# Shaping an antibody interface against a DUF7668 protein

One strand-borne arginine stands out on the target, a DUF7668 domain-containing protein from Sphingomonadales: the starting antibody Fv meets it with a salt bridge, a backbone hydrogen bond and nonpolar packing.

Target sequence: MLQKDDAEHSVPQPLRSTFRQIAEAFVVGDYQLREHPIDGVKPIGADTARWIAESISAYGDELSTLNEQTWERSVYRWMDGHWLALVDLTTRAEPVSDLALHLKLYECGDVEVYGVFVP

Starting Fv: VH: EVQLVESGGGLVQPGRSLRLSCTASGFDFEVEDMSWVRQAPGKGLEWVAEIKIKTFNYHTEYAESVKGRFTISRDDSKSIVYLQMNSLRTEDTALYYCTRANRLSRDGRTRGPVLITVWGKGTTVTVSS VL: DIQMTQSPSSVSASVGDRVTITCRASQSIYRYLNWYQQKPGKAPKLLIYAAGMRQSGVPSRFSGSGSGTDFTLTISSLQPEDFASYFCQQAYSYPWTFGGGTKVEME

Modelled complex:
Amino acid sequence: MLQKDDAEHSVPQPLRSTFRQIAEAFVVGDYQLREHPIDGVKPIGADTARWIAESISAYGDELSTLNEQTWERSVYRWMDGHWLALVDLTTRAEPVSDLALHLKLYECGDVEVYGVFVP
Amino acid sequence: EVQLVESGGGLVQPGRSLRLSCTASGFDFEVEDMSWVRQAPGKGLEWVAEIKIKTFNYHTEYAESVKGRFTISRDDSKSIVYLQMNSLRTEDTALYYCTRANRLSRDGRTRGPVLITVWGKGTTVTVSS
Amino acid sequence: DIQMTQSPSSVSASVGDRVTITCRASQSIYRYLNWYQQKPGKAPKLLIYAAGMRQSGVPSRFSGSGSGTDFTLTISSLQPEDFASYFCQQAYSYPWTFGGGTKVEME
């Protein structure tokens, strides 16, 4: 159960599996999750998917399956009616990259990807 | 109930100083980045300054228009944010809002969207001769 | 600094109208754009973050879109409580900068 407080928390094990599946879909270029739907994960709209693809391409390294080191820096936090989470993506060269997967977590248990941040 | 209450505004002459205070309640102040946003009469919004939490060594950021003149600080034991405003100019005349900036961040870097989710009512600063 | 150019500066509309407000950034801010609503005499209220994500409690008639430099806020069917000023704000890099605002007025 996700905490509803003002602190940042480590991503719990059940969500790690879900977030890995999202990253794996992105590895094969399914940025809308159309061809690889994931239980409890909302479809990604075309505008968001295009931005994600552009951000990953601009980064200049290939995504790969999430490295377990990512969970050390990955966090979630209560945001006044929902949670937000950040998961640093893994690339071929970087087990923990500056590409951050951004997620909104709903109380009902749904997950929505809203972007990939490139610092 | 989450509240931010500003105080310390007033009428001052150019070149003088003023210290604004913002008292926070209803949330865990120690884990929230805090900021000031101002709005000149009849004008839009201008972000002024931000101070991060103790974990990030109370790092501060300033708008260029106030850098070197304004200092943001915080007292976590009292849940208060301050804005020390020195060398005030007429263009500093505005309603000053204390704000809470929600974000996910680690290692002092902004890694997620910065959301200004809580605003105070503001305190008016008028700088005129 | 990243300049945010917002248009129009005002719009006259009637209840039930579709209202579209645009915001342009002077450089790519990806999708790190927030929208705020401000009623007269009140502090701003966050509506949309990350270009298209509604804050909790915001009605579904508000939607945001765009990426890179060009963004829109749409109110699909204007309600009486929606007459207010709207501001975009980039949340990509310091200093956080706001658009000049759009006042939505009753026709």

No experiment stands behind these structures or binding outcomes; all are predictions. Binder residues carry H: or L: for the heavy or light chain, and target residues have no prefix. Numbering is sequential along each chain. Every design is made from, and compared with, the best so far, called the reference.

## Design 1: H:Thr110Phe

The model says H:Thr110Phe weakens the interface. This CDR-H3 threonine has no stable target contact, and phenylalanine only grazes Leu86, apparently gaining too little for its bulk.

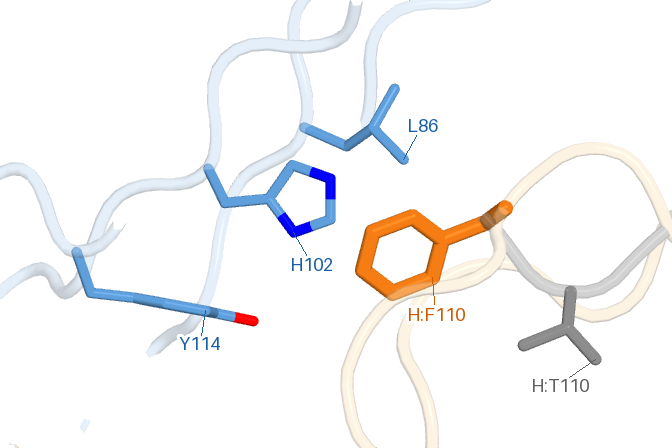
H:Thr110Phe near Leu86, His102 and Tyr114, with the old side chain gray, the new one orange and target residues blue. The close-ups each come from a single predicted structure, whose polar contacts are dashed; a bond that most other predictions lack is treated as absent in the text.

## Design 2: H:Asp107Lys

In silico, affinity declines with H:Asp107Lys. The CDR-H3 aspartate forms a salt bridge with Arg73, whereas lysine cannot be placed reliably. Reversing the charge plausibly turns attraction into repulsion.

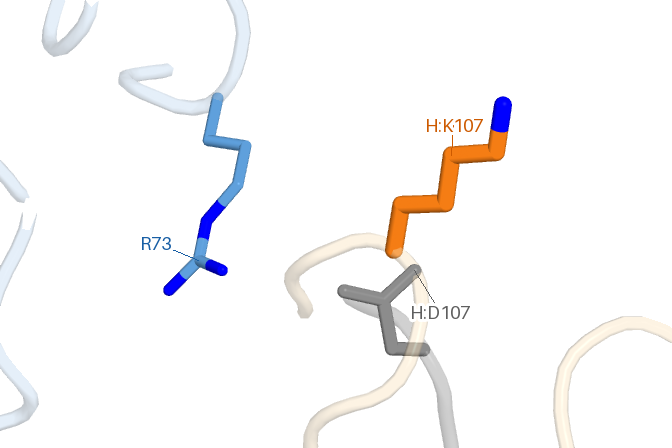
H:Asp107Lys beside Arg73.

## Design 3: L:Met53Glu

Scoring L:Met53Glu predicts poorer binding. In CDR-L2, methionine rests against Lys104, Glu112 and Tyr114. Glutamate keeps the Lys104 and Tyr114 packing and adds a salt bridge to Lys104, but repulsion from nearby Glu112 may outweigh that gain.

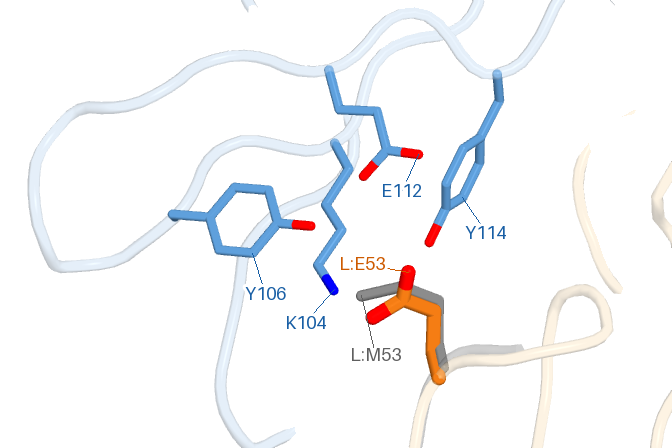
L:Met53Glu among Lys104, Tyr106, Glu112 and Tyr114, with the old binder overlaid on the new pose.

## Design 4: H:Arg109Ile

Predicted affinity stays about the same with H:Arg109Ile. The CDR-H3 arginine's salt bridge to Asp98 disappears and isoleucine finds no lasting partner, so that bridge seems dispensable. The reference is unchanged.

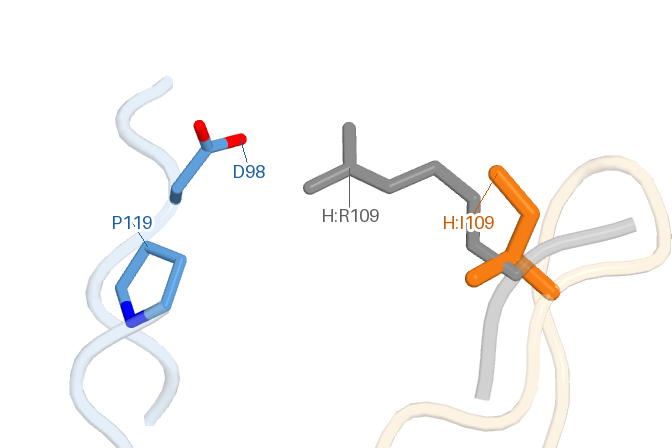
H:Arg109Ile with Asp98 and Pro119.

## Design 5: L:Met53Gln

L:Met53Gln against the reference: the predicted advantage goes to the variant, which becomes the new reference. Of methionine's packing partners, glutamine keeps only Tyr114. A neutral polar amide may suit the mixed charges of Lys104 and Glu112.

Contacts also shift elsewhere, which clouds the explanation. H:Pro113 meets Leu84 and L:Arg31 meets Phe117, while H:Asp107 loses its Arg73 bridge and L:Tyr30 leaves Trp51.

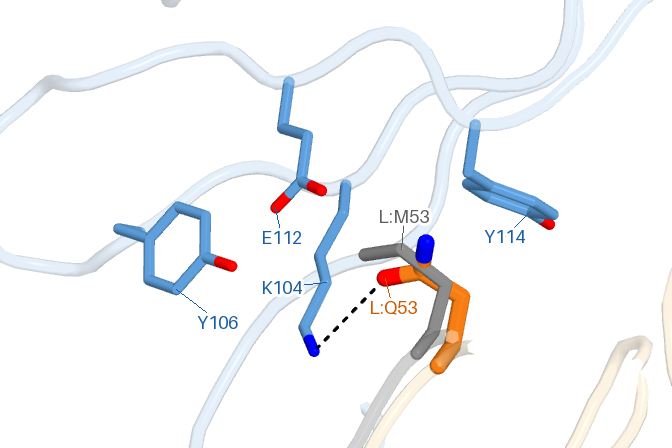
L:Met53Gln among Lys104, Tyr106, Glu112 and Tyr114.

## Design 6: H:Val31Tyr

Versus the reference, H:Val31Tyr is expected to be the stronger binder, and it is carried forward. Valine in CDR-H1 touches only Asp6. Tyrosine covers both Asp6 and Ala7, and the position gains a backbone hydrogen bond to Arg77. The larger residue probably helps seat the loop across this edge of the site.

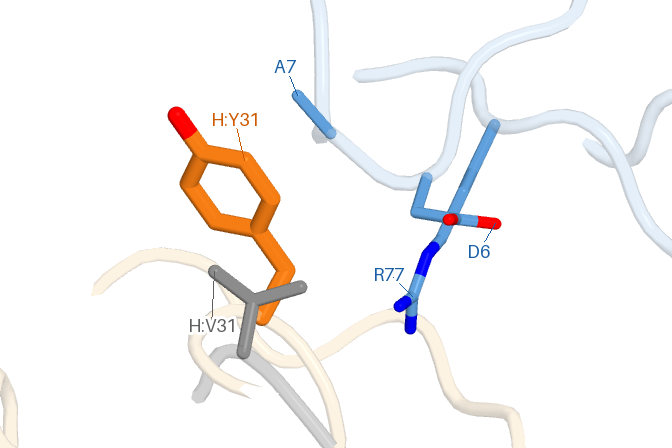
H:Val31Tyr with Asp6, Ala7 and Arg77.

## Design 7: H:Arg103Val

The model finds that H:Arg103Val weakens the interface. The backbone hydrogen bond to Arg77 survives, but CDR-H3 neighbors H:Leu104 and H:Arg106 lose contacts with Glu8. A β-branched residue may distort the loop.

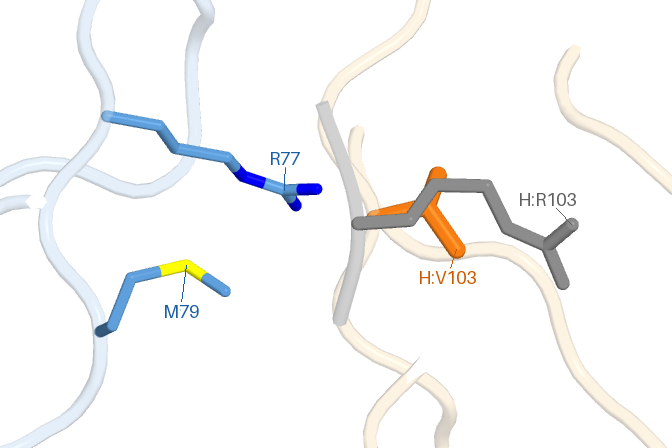
H:Arg103Val beside Arg77 and Met79.

## Design 8: H:Arg111Ile

Computed affinity falls sharply with H:Arg111Ile. In the reference this CDR-H3 arginine merely brushes His102 and Pro119, while isoleucine packs against Leu86. These contacts do not explain so large a loss. The arginine does pair with Asp88 in the starting design, so its charge may matter.

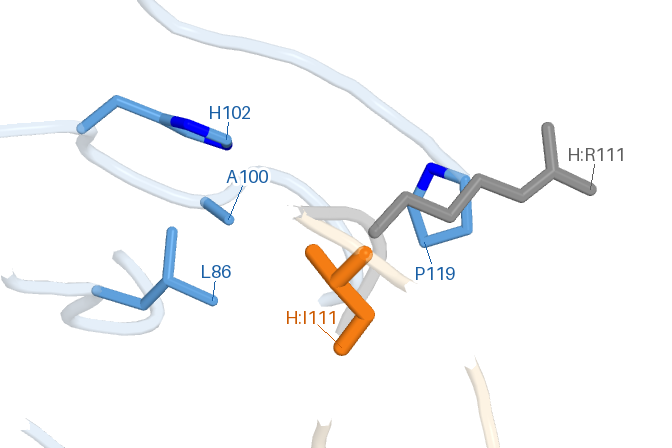
H:Arg111Ile with Leu86, Ala100, His102 and Pro119.

## Design 9: L:Tyr30Glu

Scoring L:Tyr30Glu predicts essentially unchanged binding, and the reference stands. The CDR-L1 tyrosine only skims Phe117, and glutamate only skims Val118, consistent with a tolerant position at the rim.

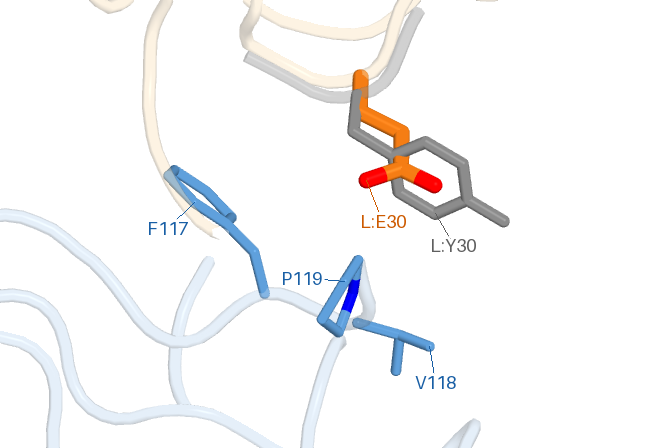
L:Tyr30Glu near Phe117, Val118 and Pro119.

## Design 10: H:Arg103Tyr

Predicted affinity goes down with H:Arg103Tyr. Again the backbone bond to Arg77 persists, but H:Tyr31 loses its own bond to Arg77 and its Asp6 packing. Since valine and tyrosine both disturb other residues, arginine may support the surrounding loops indirectly.

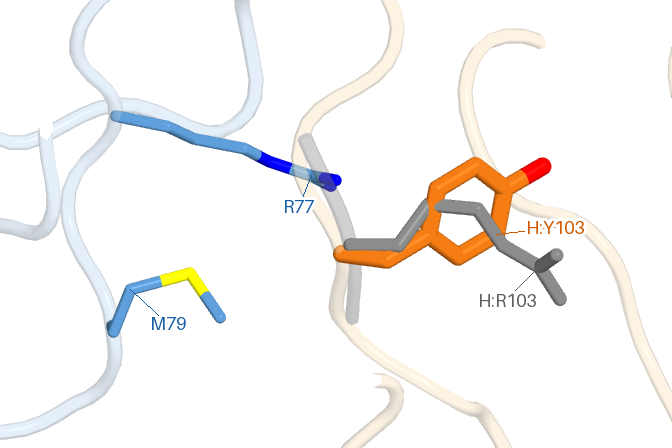
H:Arg103Tyr beside Arg77 and Met79.

## Design 11: L:Ala50Val

L:Ala50Val against the reference: the predicted advantage stays with the reference. Both residues touch Tyr114 from CDR-L2. With valine, however, hydrogen bonds from H:Tyr31 to Arg77 and H:Thr117 to Asp80 are lost, despite some new packing elsewhere. The extra bulk may nudge the whole Fv.

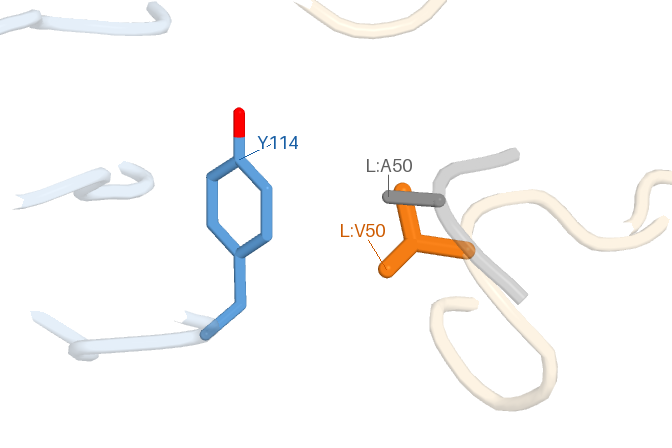
L:Ala50Val against Tyr114.

## Design 12: L:Tyr92Arg

The L:Tyr92Arg variant is expected to bind about as well as the reference, and it is not kept. The CDR-L3 tyrosine has no persistent target contact, whereas arginine hydrogen-bonds to the Pro119 backbone. Losses elsewhere, including L:Arg31 packing against Phe117, may cancel the benefit.

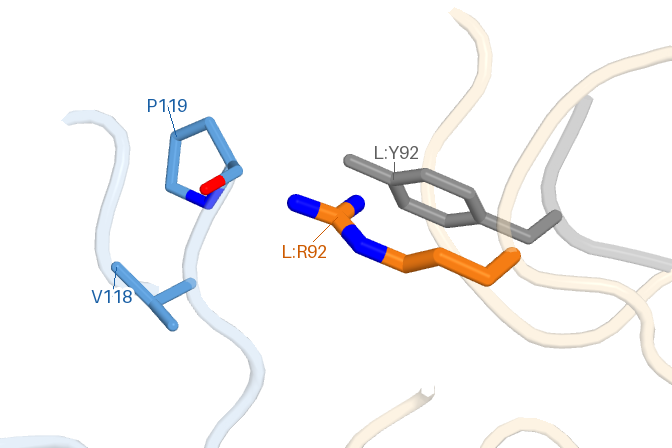
L:Tyr92Arg near Val118 and Pro119.

## Design 13: H:Leu104Ser

The model says H:Leu104Ser greatly weakens the interface. This CDR-H3 leucine nestles among Glu8, Val75, Tyr76, Arg77, Leu84, Ala85 and Leu86. Serine yields no dependable structure, but a small polar group would presumably leave this largely hydrophobic pocket unfilled.

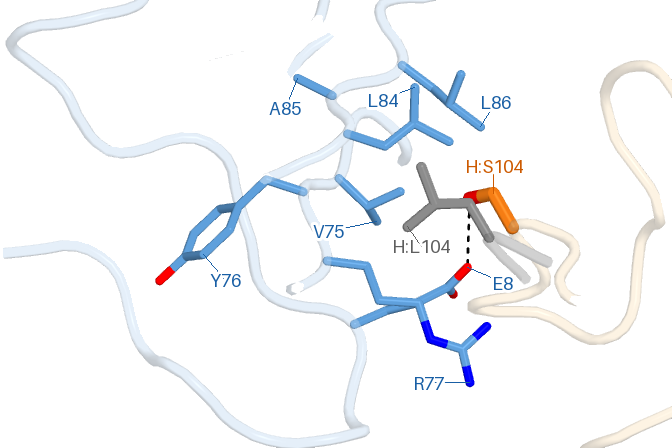
H:Leu104Ser with Glu8, Val75, Tyr76, Arg77, Leu84, Ala85 and Leu86.

## Design 14: L:Gln53Arg

In silico, affinity drops steeply with L:Gln53Arg. Glutamine lies against Tyr114, while arginine's placement is uncertain. Its length, or repulsion from Lys104, may be responsible. Together with the glutamate result, this suggests that the position favors an uncharged residue.

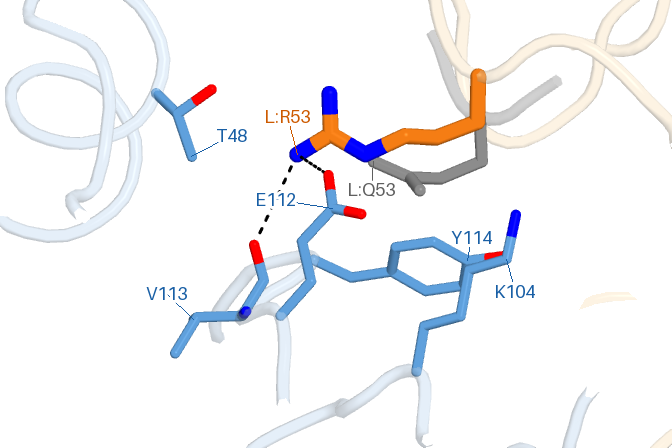
L:Gln53Arg with Thr48, Lys104, Glu112, Val113 and Tyr114.

## Design 15: H:Asp28Gln

Scoring H:Asp28Gln predicts poorer binding. The CDR-H1 aspartate packs against Asp6 and makes a backbone hydrogen bond with it, despite their like charges. Glutamine removes the repulsion but hardly reaches Asp6. Here, close fit apparently counts for more than charge.

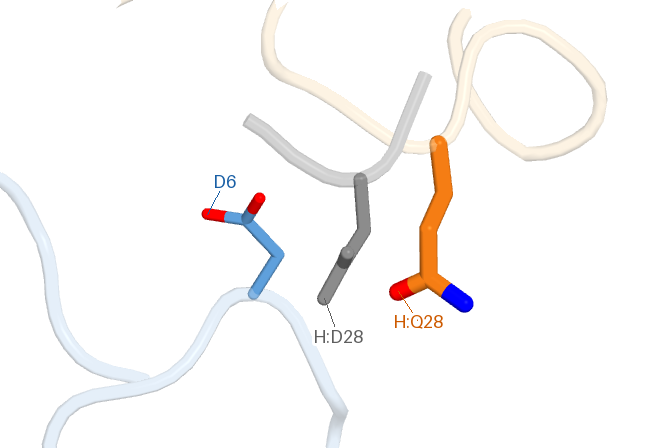
H:Asp28Gln beside Asp6.

## Design 16: H:Leu104Tyr

Predicted affinity goes far down with H:Leu104Tyr. Of leucine's pocket partners, tyrosine retains only Val75 and Leu86. Contacts around Asp6 also rearrange, with H:Phe27 and H:Arg100 taking over from H:Asp28. Serine seems too small for this pocket and tyrosine too large, and both bring a hydroxyl that may be costly to bury.

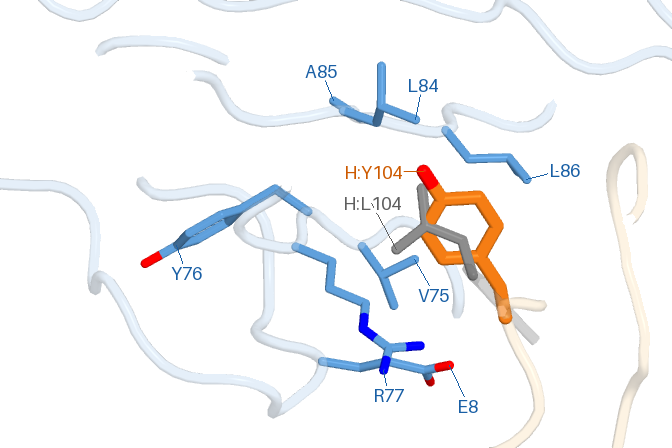
H:Leu104Tyr with Glu8, Val75, Tyr76, Arg77, Leu84, Ala85 and Leu86.

## Design 17: H:Glu32Phe

H:Glu32Phe against the reference: the predicted advantage goes to the variant, and the replacement is kept. The CDR-H1 glutamate forms a salt bridge with Arg77 but sits near the negative Asp6. Phenylalanine packs against both, and H:Asn102 gains hydrogen bonds to Arg77 and the Trp78 backbone. These contacts, with the relief of repulsion, probably more than repay the lost bridge.

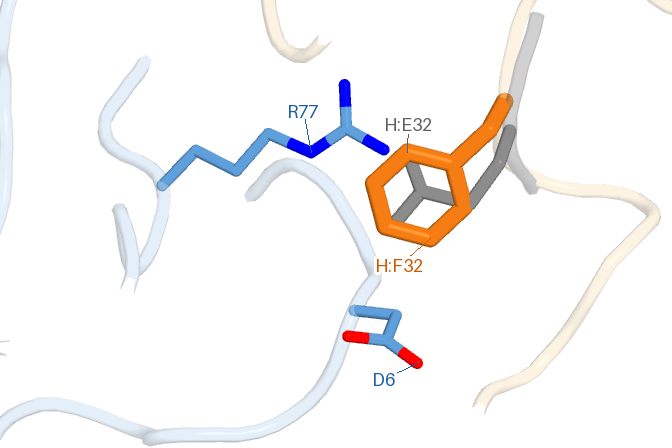
H:Glu32Phe with Asp6 and Arg77.

## The resulting binder

Design 17 is the best overall: VH: EVQLVESGGGLVQPGRSLRLSCTASGFDFEYFDMSWVRQAPGKGLEWVAEIKIKTFNYHTEYAESVKGRFTISRDDSKSIVYLQMNSLRTEDTALYYCTRANRLSRDGRTRGPVLITVWGKGTTVTVSS VL: DIQMTQSPSSVSASVGDRVTITCRASQSIYRYLNWYQQKPGKAPKLLIYAAGQRQSGVPSRFSGSGSGTDFTLTISSLQPEDFASYFCQQAYSYPWTFGGGTKVEME

It combines L:Met53Gln, H:Val31Tyr and H:Glu32Phe. Its interface is modelled with confidence, and its predicted binding is far better than the starting Fv's.

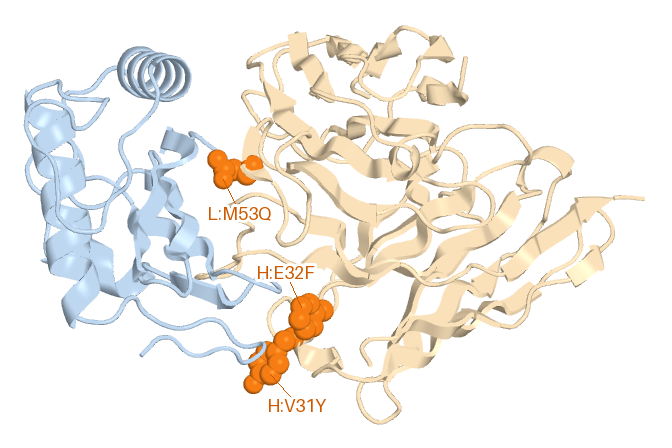
The final complex, with the target pale blue, the binder pale orange and the replaced side chains as orange spheres.

## What this target wants

At the center, the predictions favor leucine at H:104, fitted among Val75, Leu84 and Leu86. They also favor keeping H:Arg103, whose backbone meets Arg77, along with H:Asp107 and H:Arg111, which pair with Arg73 and Asp88 in the final model.

Around Asp6 and Arg77, they favor aromatic residues at H:31 and H:32, with aspartate retained at H:28. Against Tyr114, they prefer a small alanine at L:50 and a neutral, polar glutamine at L:53. Positions H:109, L:30 and L:92 each tolerate the one replacement tried.

The models argue against serine or tyrosine in the leucine pocket, either charge at L:53, lysine at H:107, isoleucine at H:111, and added bulk at L:50 or H:110. Where opposite target charges lie together, as with Asp6 and Arg77 or Lys104 and Glu112, they favor a well-fitting neutral side chain over a glutamate that attracts one and repels the other.